Changing a nanobody's interface with a DUF6504 protein

The starting design was a nanobody of 125 residues that lay against the strands and loops of a DUF6504 domain-containing protein from Chloroflexota. Structures and effects on binding are presumably sensible estimates, but all were computed and none was measured. Residues are numbered sequentially along each chain, without an antibody numbering scheme.

Target sequence: MSRFYAAGEKIAVETDEAQHPMSYIWQLQHYDVENIADHWRIDEDWWQQRLWRDYFKLTTTSGYLVLIYHDLVADNWYLQRVYD

Starting nanobody: QVQLVESGGGSVQAGGSLRLSCAASGSIDDSYSFGWFRQAPGKEREGVAALTVGDGSTYYADSVKGRFTVSLDNAKNTVYLQMNSLKPEDTALYYCAALVLYFDDDDRVRAKSYWGQGTQVTVSA

Folding the sequences together gives this model.
């Protein structure tokens, strides 16, 4: 396990109307979301900035399990962890 | 889990300098962000300076920019606040705080803040 607490790599995400991820692009490759296995949010006040992230643990149709989050302050998405 | 202990506070004349220290228990890694805060009597606590360990970014309140410097010594697990050109308006109880990201037992990312007890800084005119 590496990079638990780094910001992660910025990715482009397509979402449905509920703002749930449907697909993403990482390192110039496209990944389709198969199943969202877990979803939670963190919301903390910290030093003139809100830590406000929406986390999704999900599987891809290509067989990966990944952790991505939506930084709700900056409106950016990040890939934080690839499991296995 | 994380304990923070401040030191280095005291009394100085205006124009003087002080260096505050914040010793953290355990190893510091890129899941940590540190902040210095201060609270004068009858006022709200305010952020003074912050440092993100991962990318080394630093942030300062406008009232201290150019006078205060936050830094980290990883070997000593210690965050510093160098305070130069002190003014009577800098008189306050100064706190060190950490925001730590971690994985809980359900493998969910959580955030938790930790606070020191504070160290008094008094600047005489």
């Amino acid at each position: 396990m590496s990079r638990f607490y780094a910001a992660g790599e910025k990715i482009a995400v397509e979402t449905d109307e509920a703002q749930h991820p449907m697909s993403y692009i990482w390192q110039l490759q496209h990944y389709d979301v198969e199943n969202i296995a877990d979803h939670w949010r963190i919301d903390e006040d910290w030093w003139q900035q809100r830590l406000w992230r929406d986390y999704f643990k999900l599987t891809t149709t290509s067989g990966y399990l990944v952790l991505i989050y939506h930084d709700l302050v900056a409106d950016n998405w990040y890939l934080q962890r690839v499991y296995d | 889990q994380v304990q923070l202990v401040e030191s280095g506070g005291g009394s100085v004349q205006a124009g003087g300098s002080l260096r505050l220290s914040c010793a953290a228990s355990g190893s510091i890694d890129d899941s940590y962000s540190f902040g210095w805060f201060r609270q004068a009597p009858g006022k709200e606590r305010e952020g003074v300076a912050a440092l993100t360990v991962g990318d080394g970014s630093t942030y300062y309140a406008d009232s201290v920019k150019g006078r205060f410097t936050v830094s980290l010594d990883n070997a000593k697990n210690t965050v510093y606040l160098q305070m130069n050109s002190l003014k009577p308006e800098d008189t306050a109880l100064y706190y060190c705080a950490a925001l730590v990201l971690y994985f809980d037992d359900d493998d969910r990312v959580r955030a938790k803040s930790y606070w020191g007890q504070g160290t008094q800084v008094t600047v005489s005119a």

The nanobody's binding loops, CDR1 to CDR3, shared the interface with its framework. Its Ser33, Phe37, Ala50, Tyr59, Ala97 and Leu99 gathered around the target's loop residues Trp46 and Trp47. In CDR3, Phe103 rested against target Phe4 and Leu67, Asp107 formed salt bridges with target Lys57 and Arg81, and Arg108 paired with target Asp38. The binder's Val109 lay against target Trp40 and Tyr55, with a backbone hydrogen bond to Trp40. Each trial changed the parent sequence, meaning the best nanobody up to that point.

Trial 1 made S33T and F34L in CDR1, and predicted affinity was about the same. Threonine, which adds a methyl group to serine, kept the contact with target Trp46, while leucine only grazed that ring, as phenylalanine had. The binder's Thr52 gained a hydrogen bond to target Gln49 without evident benefit, and the parent sequence stayed.

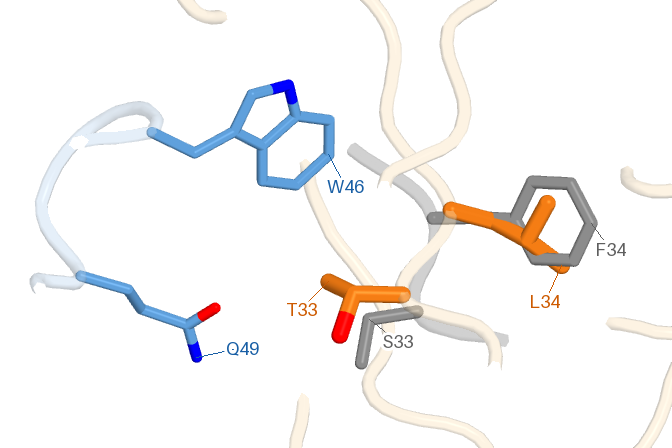
S33T and F34L with target Trp46 and Gln49, showing old side chains in gray, new ones in orange and target residues in blue. Each close-up shows one of several predicted models, with close polar atoms joined by dashes; only those that persist from model to model count as bonds in the text.

Trial 2 combined Y102R and V109P in CDR3 and came out far behind in the prediction. Tyr102 had made no lasting contact, whereas Val109 had sat against target Trp40 and Tyr55. Proline restricts the backbone and may have strained this segment, but the variant could not be placed reliably, so the cause was uncertain.

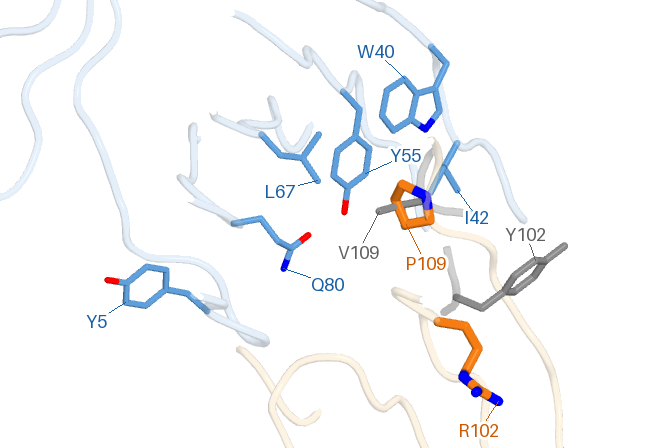
V109P and Y102R with target Trp40, Tyr55 and Leu67.

Trial 3, Y59M in CDR2 with R108L in CDR3, scored far below the parent sequence. Methionine kept the contact with target Trp47 and also reached Gln49. Leucine still lay against target Trp40, but it put a nonpolar group beside the carboxylate of Asp38, where arginine had formed a salt bridge. Losing that charge pair was the likelier cause.

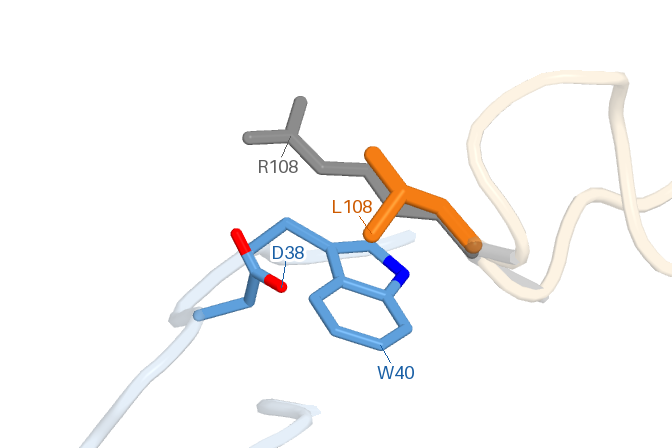
R108L with target Asp38 and Trp40.

Trial 4 changed CDR3 with R108P and R110L, and predicted affinity was far lower. Arg110 had only brushed target Trp40, Arg41 and Ile42, while proline could not supply the charge that Arg108 had offered target Asp38. No dependable binding position emerged, so the contacts could not show which change mattered.

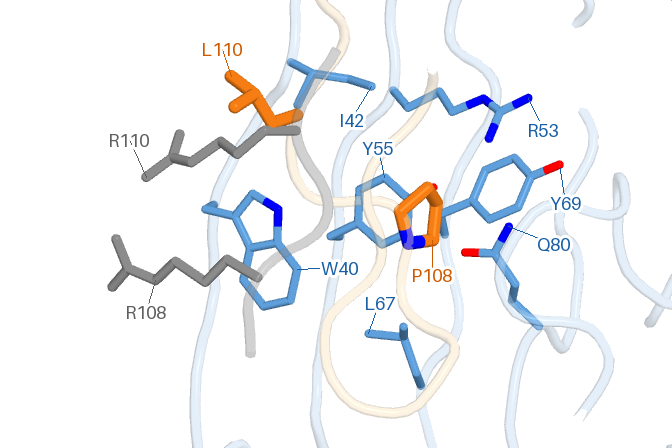
R108P and R110L laid onto the earlier design's pose, with target Trp40, Ile42 and Tyr55.

In trial 5, the CDR3 changes L101R and R110L left the nanobody far behind in the prediction. Leu101 had lain at the edge of target Leu51 and Arg53, where a positive charge might be unwelcome. R110L was also shared with trial 4 and may have disturbed the loop. The variant's placement was too uncertain to decide between these explanations.

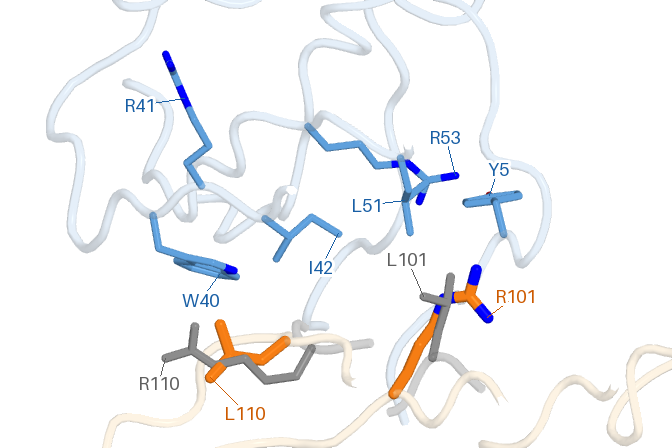
L101R and R110L with target Trp40, Ile42, Leu51 and Arg53.

Trial 6 paired L99T with V109W, both in CDR3, and scored far below the parent sequence. Threonine offered less nonpolar surface than the leucine that had met target Trp46, and tryptophan may have been too bulky for valine's place by target Trp40 and Tyr55. These remained guesses, since no binding arrangement was predicted with confidence.

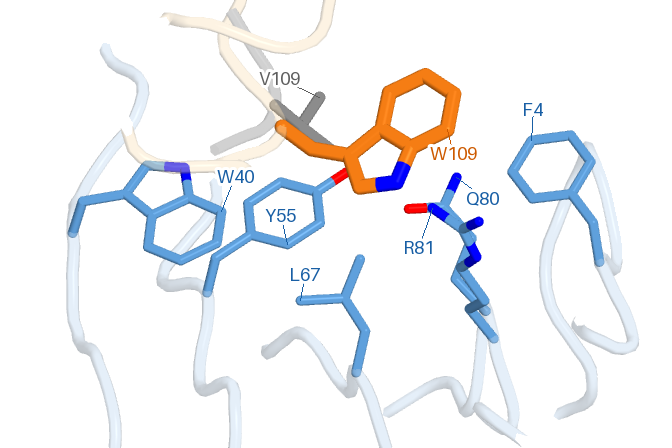
V109W with target Trp40, Tyr55 and Leu67.

With L99F and V109P in trial 7, predicted affinity was far lower. Phenylalanine kept the contact with target Trp46 and extended to Glu44. Proline preserved valine's contacts, including the backbone hydrogen bond to target Trp40, and added Leu67. The contacts did not explain the drop, although both variants carrying Pro109 had fared badly.

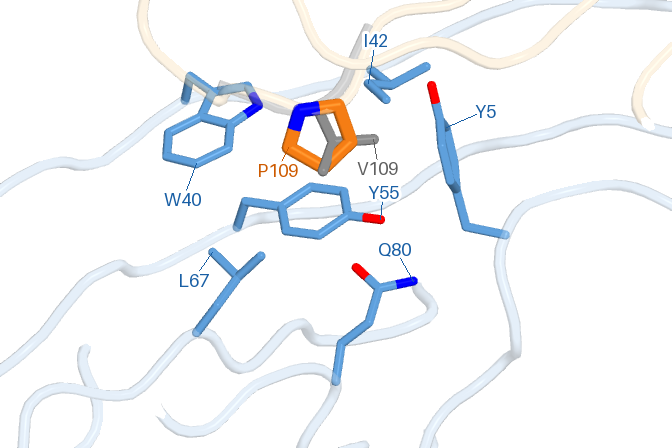
V109P with target Trp40, Tyr55 and Leu67.

Trial 8 introduced L101I and F103I in CDR3 and came out behind in the prediction. Position 101 remained marginal, but isoleucine at 103 lost the hold that phenylalanine had on target Phe4 and Leu67. A shorter, branched side chain probably could not reach that nonpolar patch. The binder's Ser33 also lost contact with target Trp46.

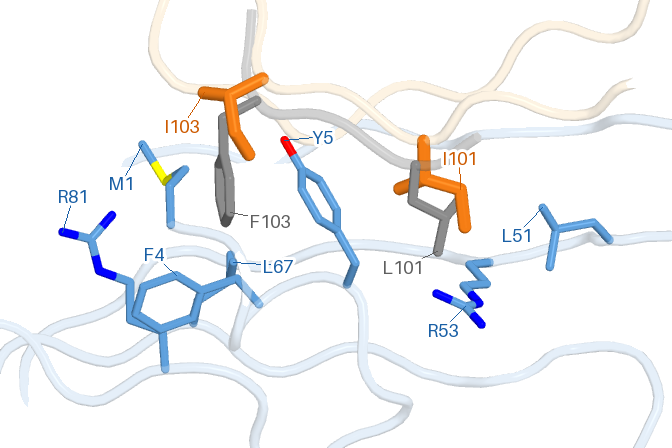
F103I and L101I with target Phe4, Leu51 and Leu67.

Trial 9, L101P with F103L, scored below the parent sequence. Proline gave up the faint contacts of Leu101 with target Leu51 and Arg53. Leucine at 103 left target Phe4 and Leu67 and merely grazed Arg81, suggesting that nonpolar character alone did not replace the broad aromatic ring.

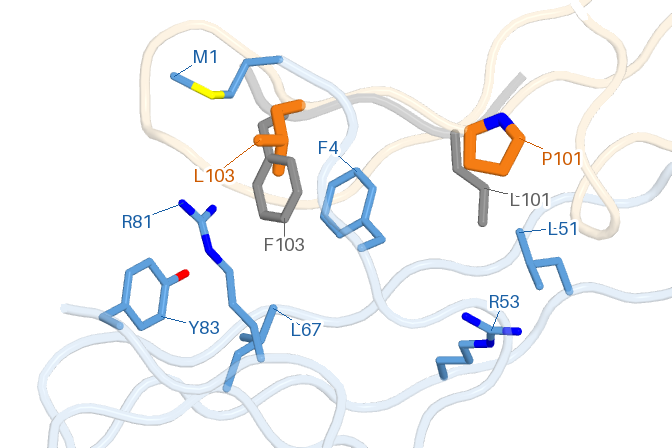
F103L and L101P with target Phe4, Leu51, Leu67 and Arg81.

Trial 10 joined L99G to F103L, and predicted affinity was far lower. Leu103 again only brushed target Arg81. Glycine, having no side chain, scarcely met target Trp46, and the binder's Ser33 and Ala97 lost that ring too. The larger drop than in trial 9 suggested that Leu99 helped hold the cluster around Trp46 together.

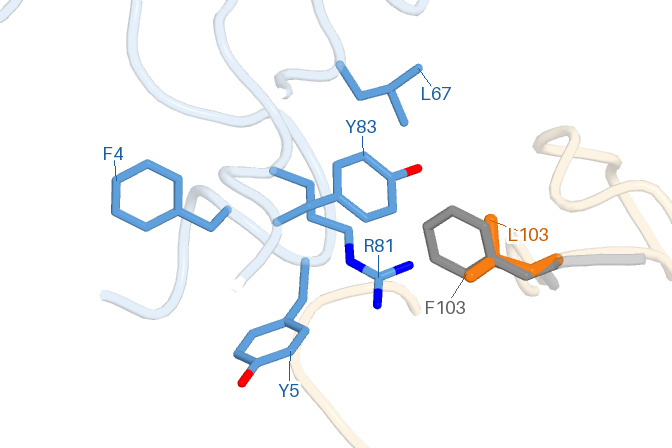
F103L with target Phe4, Leu67 and Arg81.

In trial 11, A97I and F103L in CDR3 put the design behind in the prediction. Isoleucine touched target Trp46 as alanine had. Leu103 reached target Phe4 this time but not Leu67, and the binder's Val109 no longer nestled against target Trp40. A looser fit along CDR3 may have been responsible.

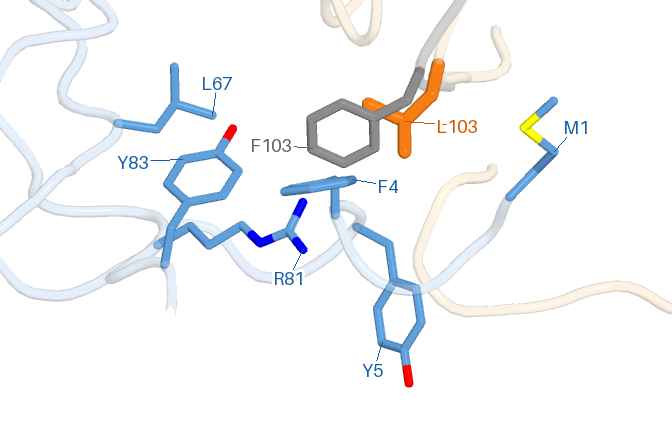
F103L with target Phe4 and Leu67.

Trial 12 made F103Q and A111Y in CDR3 and scored below the parent sequence. Glutamine traded the nonpolar contacts with target Phe4 and Leu67 for hydrogen bonds to Arg81 and Tyr83. Tyrosine kept alanine's contact with target Glu44 and added a hydrogen bond. Such bonds compete with water and apparently did not repay the loss of the phenylalanine.

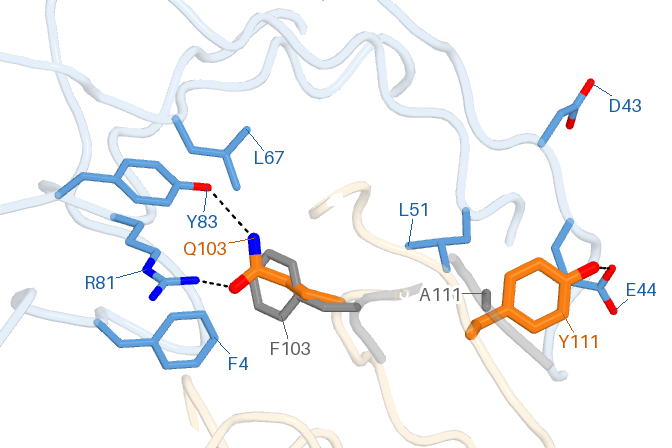
F103Q and A111Y with target Phe4, Glu44, Leu67, Arg81 and Tyr83.

Trial 13 combined S31I in CDR1 with S113R in CDR3 and came out ahead in the prediction. Neither serine had engaged the target consistently. Ile31 lay against target Phe4 and formed a hydrogen bond between its backbone and that of target Tyr5. Arg113 made a salt bridge with target Glu44, hydrogen-bonded to the backbone of Asp45 and rested on Trp46, a setting suited to arginine's charged tip and long stem.

Nearby, the binder's Tyr32 met target Leu51, and its Ser33 and Thr52 gained hydrogen bonds to target Trp46 and Gln49, respectively. Either change could have contributed, and both entered the parent sequence.

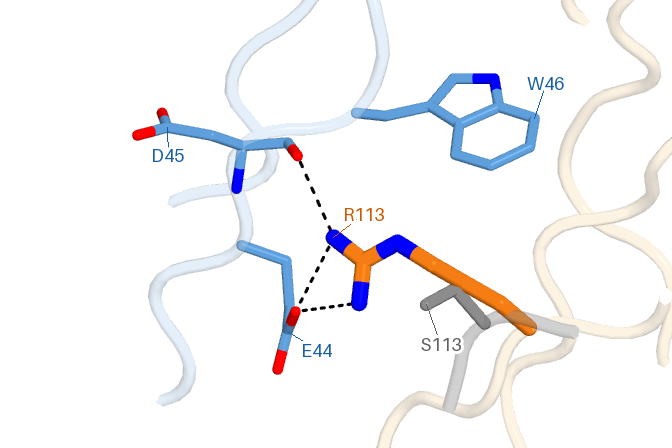
S113R with target Glu44, Asp45 and Trp46.

Trial 14, S33L in CDR1 with Y59D in CDR2, scored about level with the new parent sequence. Leucine replaced serine's hydrogen bonds to target Trp46 and Gln49 with close contact to both. Aspartate touched target Gln48 where tyrosine had touched Gln49, and the binder's Thr52 lost its bond to Gln49. These positions seemed tolerant, but neither change was kept.

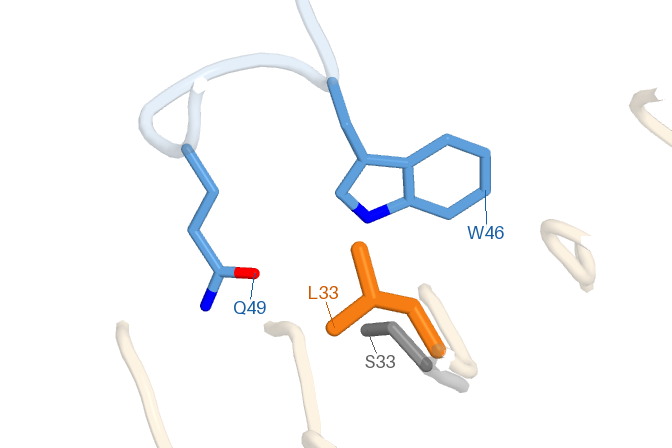
S33L with target Trp46 and Gln49.

Trial 15 made F34Y in CDR1 and V109N in CDR3, and predicted affinity was far lower. Phe34 had come to lie against target Phe4, a contact that tyrosine lost, and the binder's Phe103 lost contact with target Arg81. Asparagine kept valine's contacts, reached target Ile42 and hydrogen-bonded to Tyr55. Placing a polar amide among these largely nonpolar side chains may have cost more than the bond returned, though F34Y could share the blame.

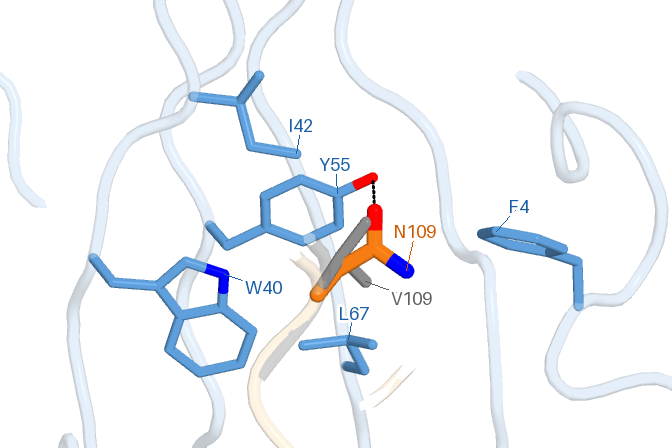
V109N with target Trp40, Ile42 and Tyr55.

In trial 16, the CDR2 changes T52R and Y59P scored above the parent sequence. Arg52 bonded to target Gln49 through the backbone, replacing threonine's hydrogen bond. Proline lay against both target Gln48 and Gln49, where tyrosine had met only Gln49. The binder's Ser57 gained a backbone hydrogen bond to target Gln49, while its Leu99 and Val109 reached target Leu51 and Ile42, respectively. The compact, rigid proline may have let the target loop settle closer, but its effect was not isolated. Both changes were carried forward.

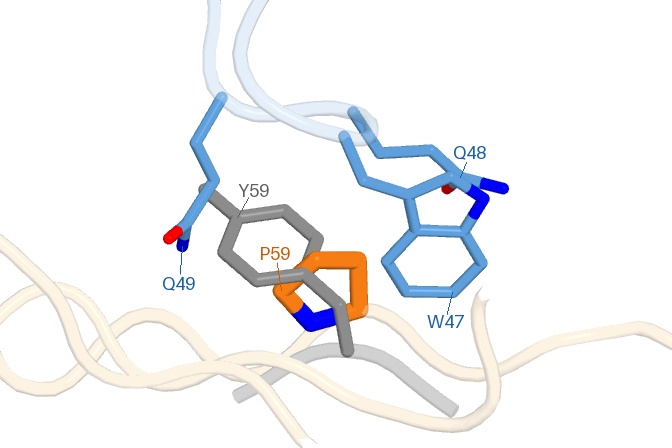
Y59P with target Trp47, Gln48 and Gln49.

Trial 17 introduced D30Q in CDR1 and V100T in CDR3, and predicted affinity was higher. Neither original residue had a stable target contact; glutamine just brushed target Tyr5, and threonine stayed clear. The binder's Ser57 gained a further hydrogen bond to target Gln49, while its Arg52 lost the bond to Gln49 and its Val109 left target Ile42. The contacts offered no clear explanation. Both changes joined the parent sequence.

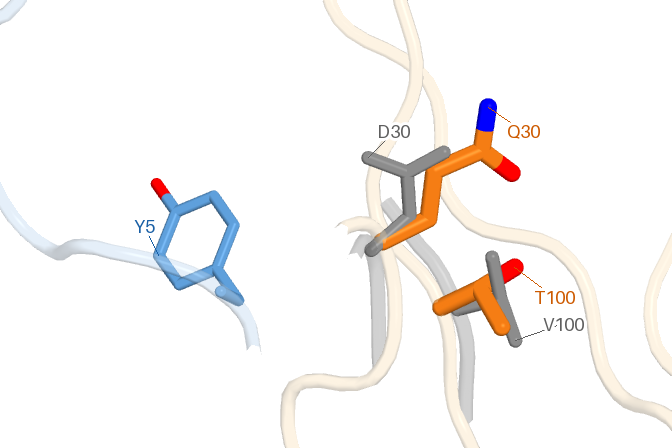
D30Q and V100T with target Tyr5.

Trial 18 paired R52K in CDR2 with D107S in CDR3 and came out behind in the prediction. Lysine, like arginine, only skimmed target Gln49. Serine, short and uncharged, gave up aspartate's salt bridges to target Lys57 and Arg81 and its hydrogen bond to Tyr83, the probable cause of the decline. CDR1 also lost contacts with target Phe4 and Tyr5, although the binder's Phe103 and Val109 gained target Phe4 and Ile42, respectively.

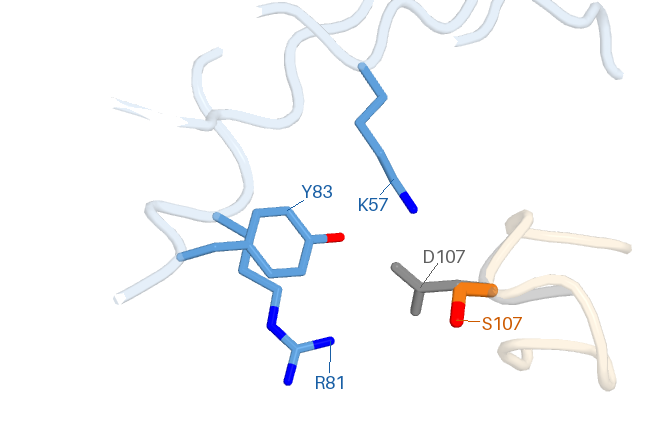
D107S with target Lys57, Arg81 and Tyr83.

The best design was therefore that of trial 17, carrying D30Q, S31I, T52R, Y59P, V100T and S113R. Its predicted affinity was far higher than that of the starting nanobody, and its interface was modelled with confidence.

Final nanobody: QVQLVESGGGSVQAGGSLRLSCAASGSIDQIYSFGWFRQAPGKEREGVAALRVGDGSTPYADSVKGRFTVSLDNAKNTVYLQMNSLKPEDTALYYCAALTLYFDDDDRVRAKRYWGQGTQVTVSA

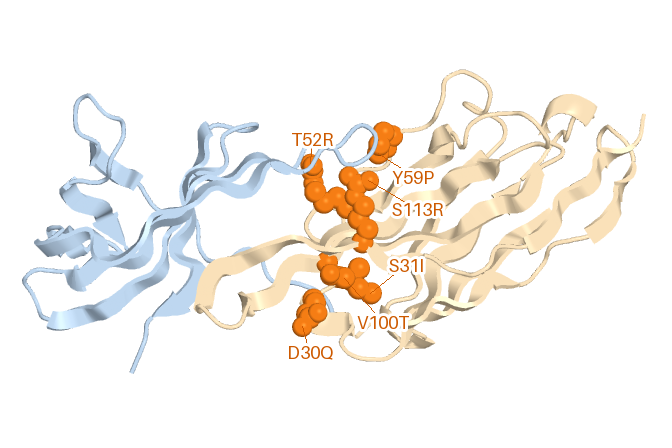
The whole final complex, with the target pale blue, the binder pale orange and side chains that differ from the start as orange spheres.

Because the changes came in pairs, preferences at single positions remained inferences. The predictions favored charges that complemented the target: the binder's Asp107 against target Lys57 and Arg81, Arg108 against target Asp38, and Arg113 against target Glu44. They also favored well-fitted nonpolar side chains, with Val109 on target Trp40 and Tyr55, Leu99 on target Trp46, Phe103 by target Leu67, and Ile31 and Phe34 on target Phe4. Backbone bonds from CDR1 to target Tyr5 and a compact Pro59 by target Trp47 to Gln49 accompanied the best design, while binder position 33 appeared flexible in its demands. The predictions argued against removing the charges at binder positions 107 and 108, swapping the ring at 103 for a smaller or polar group, replacing Leu99, putting leucine at 110, or placing proline, a bulky ring or an amide at 109.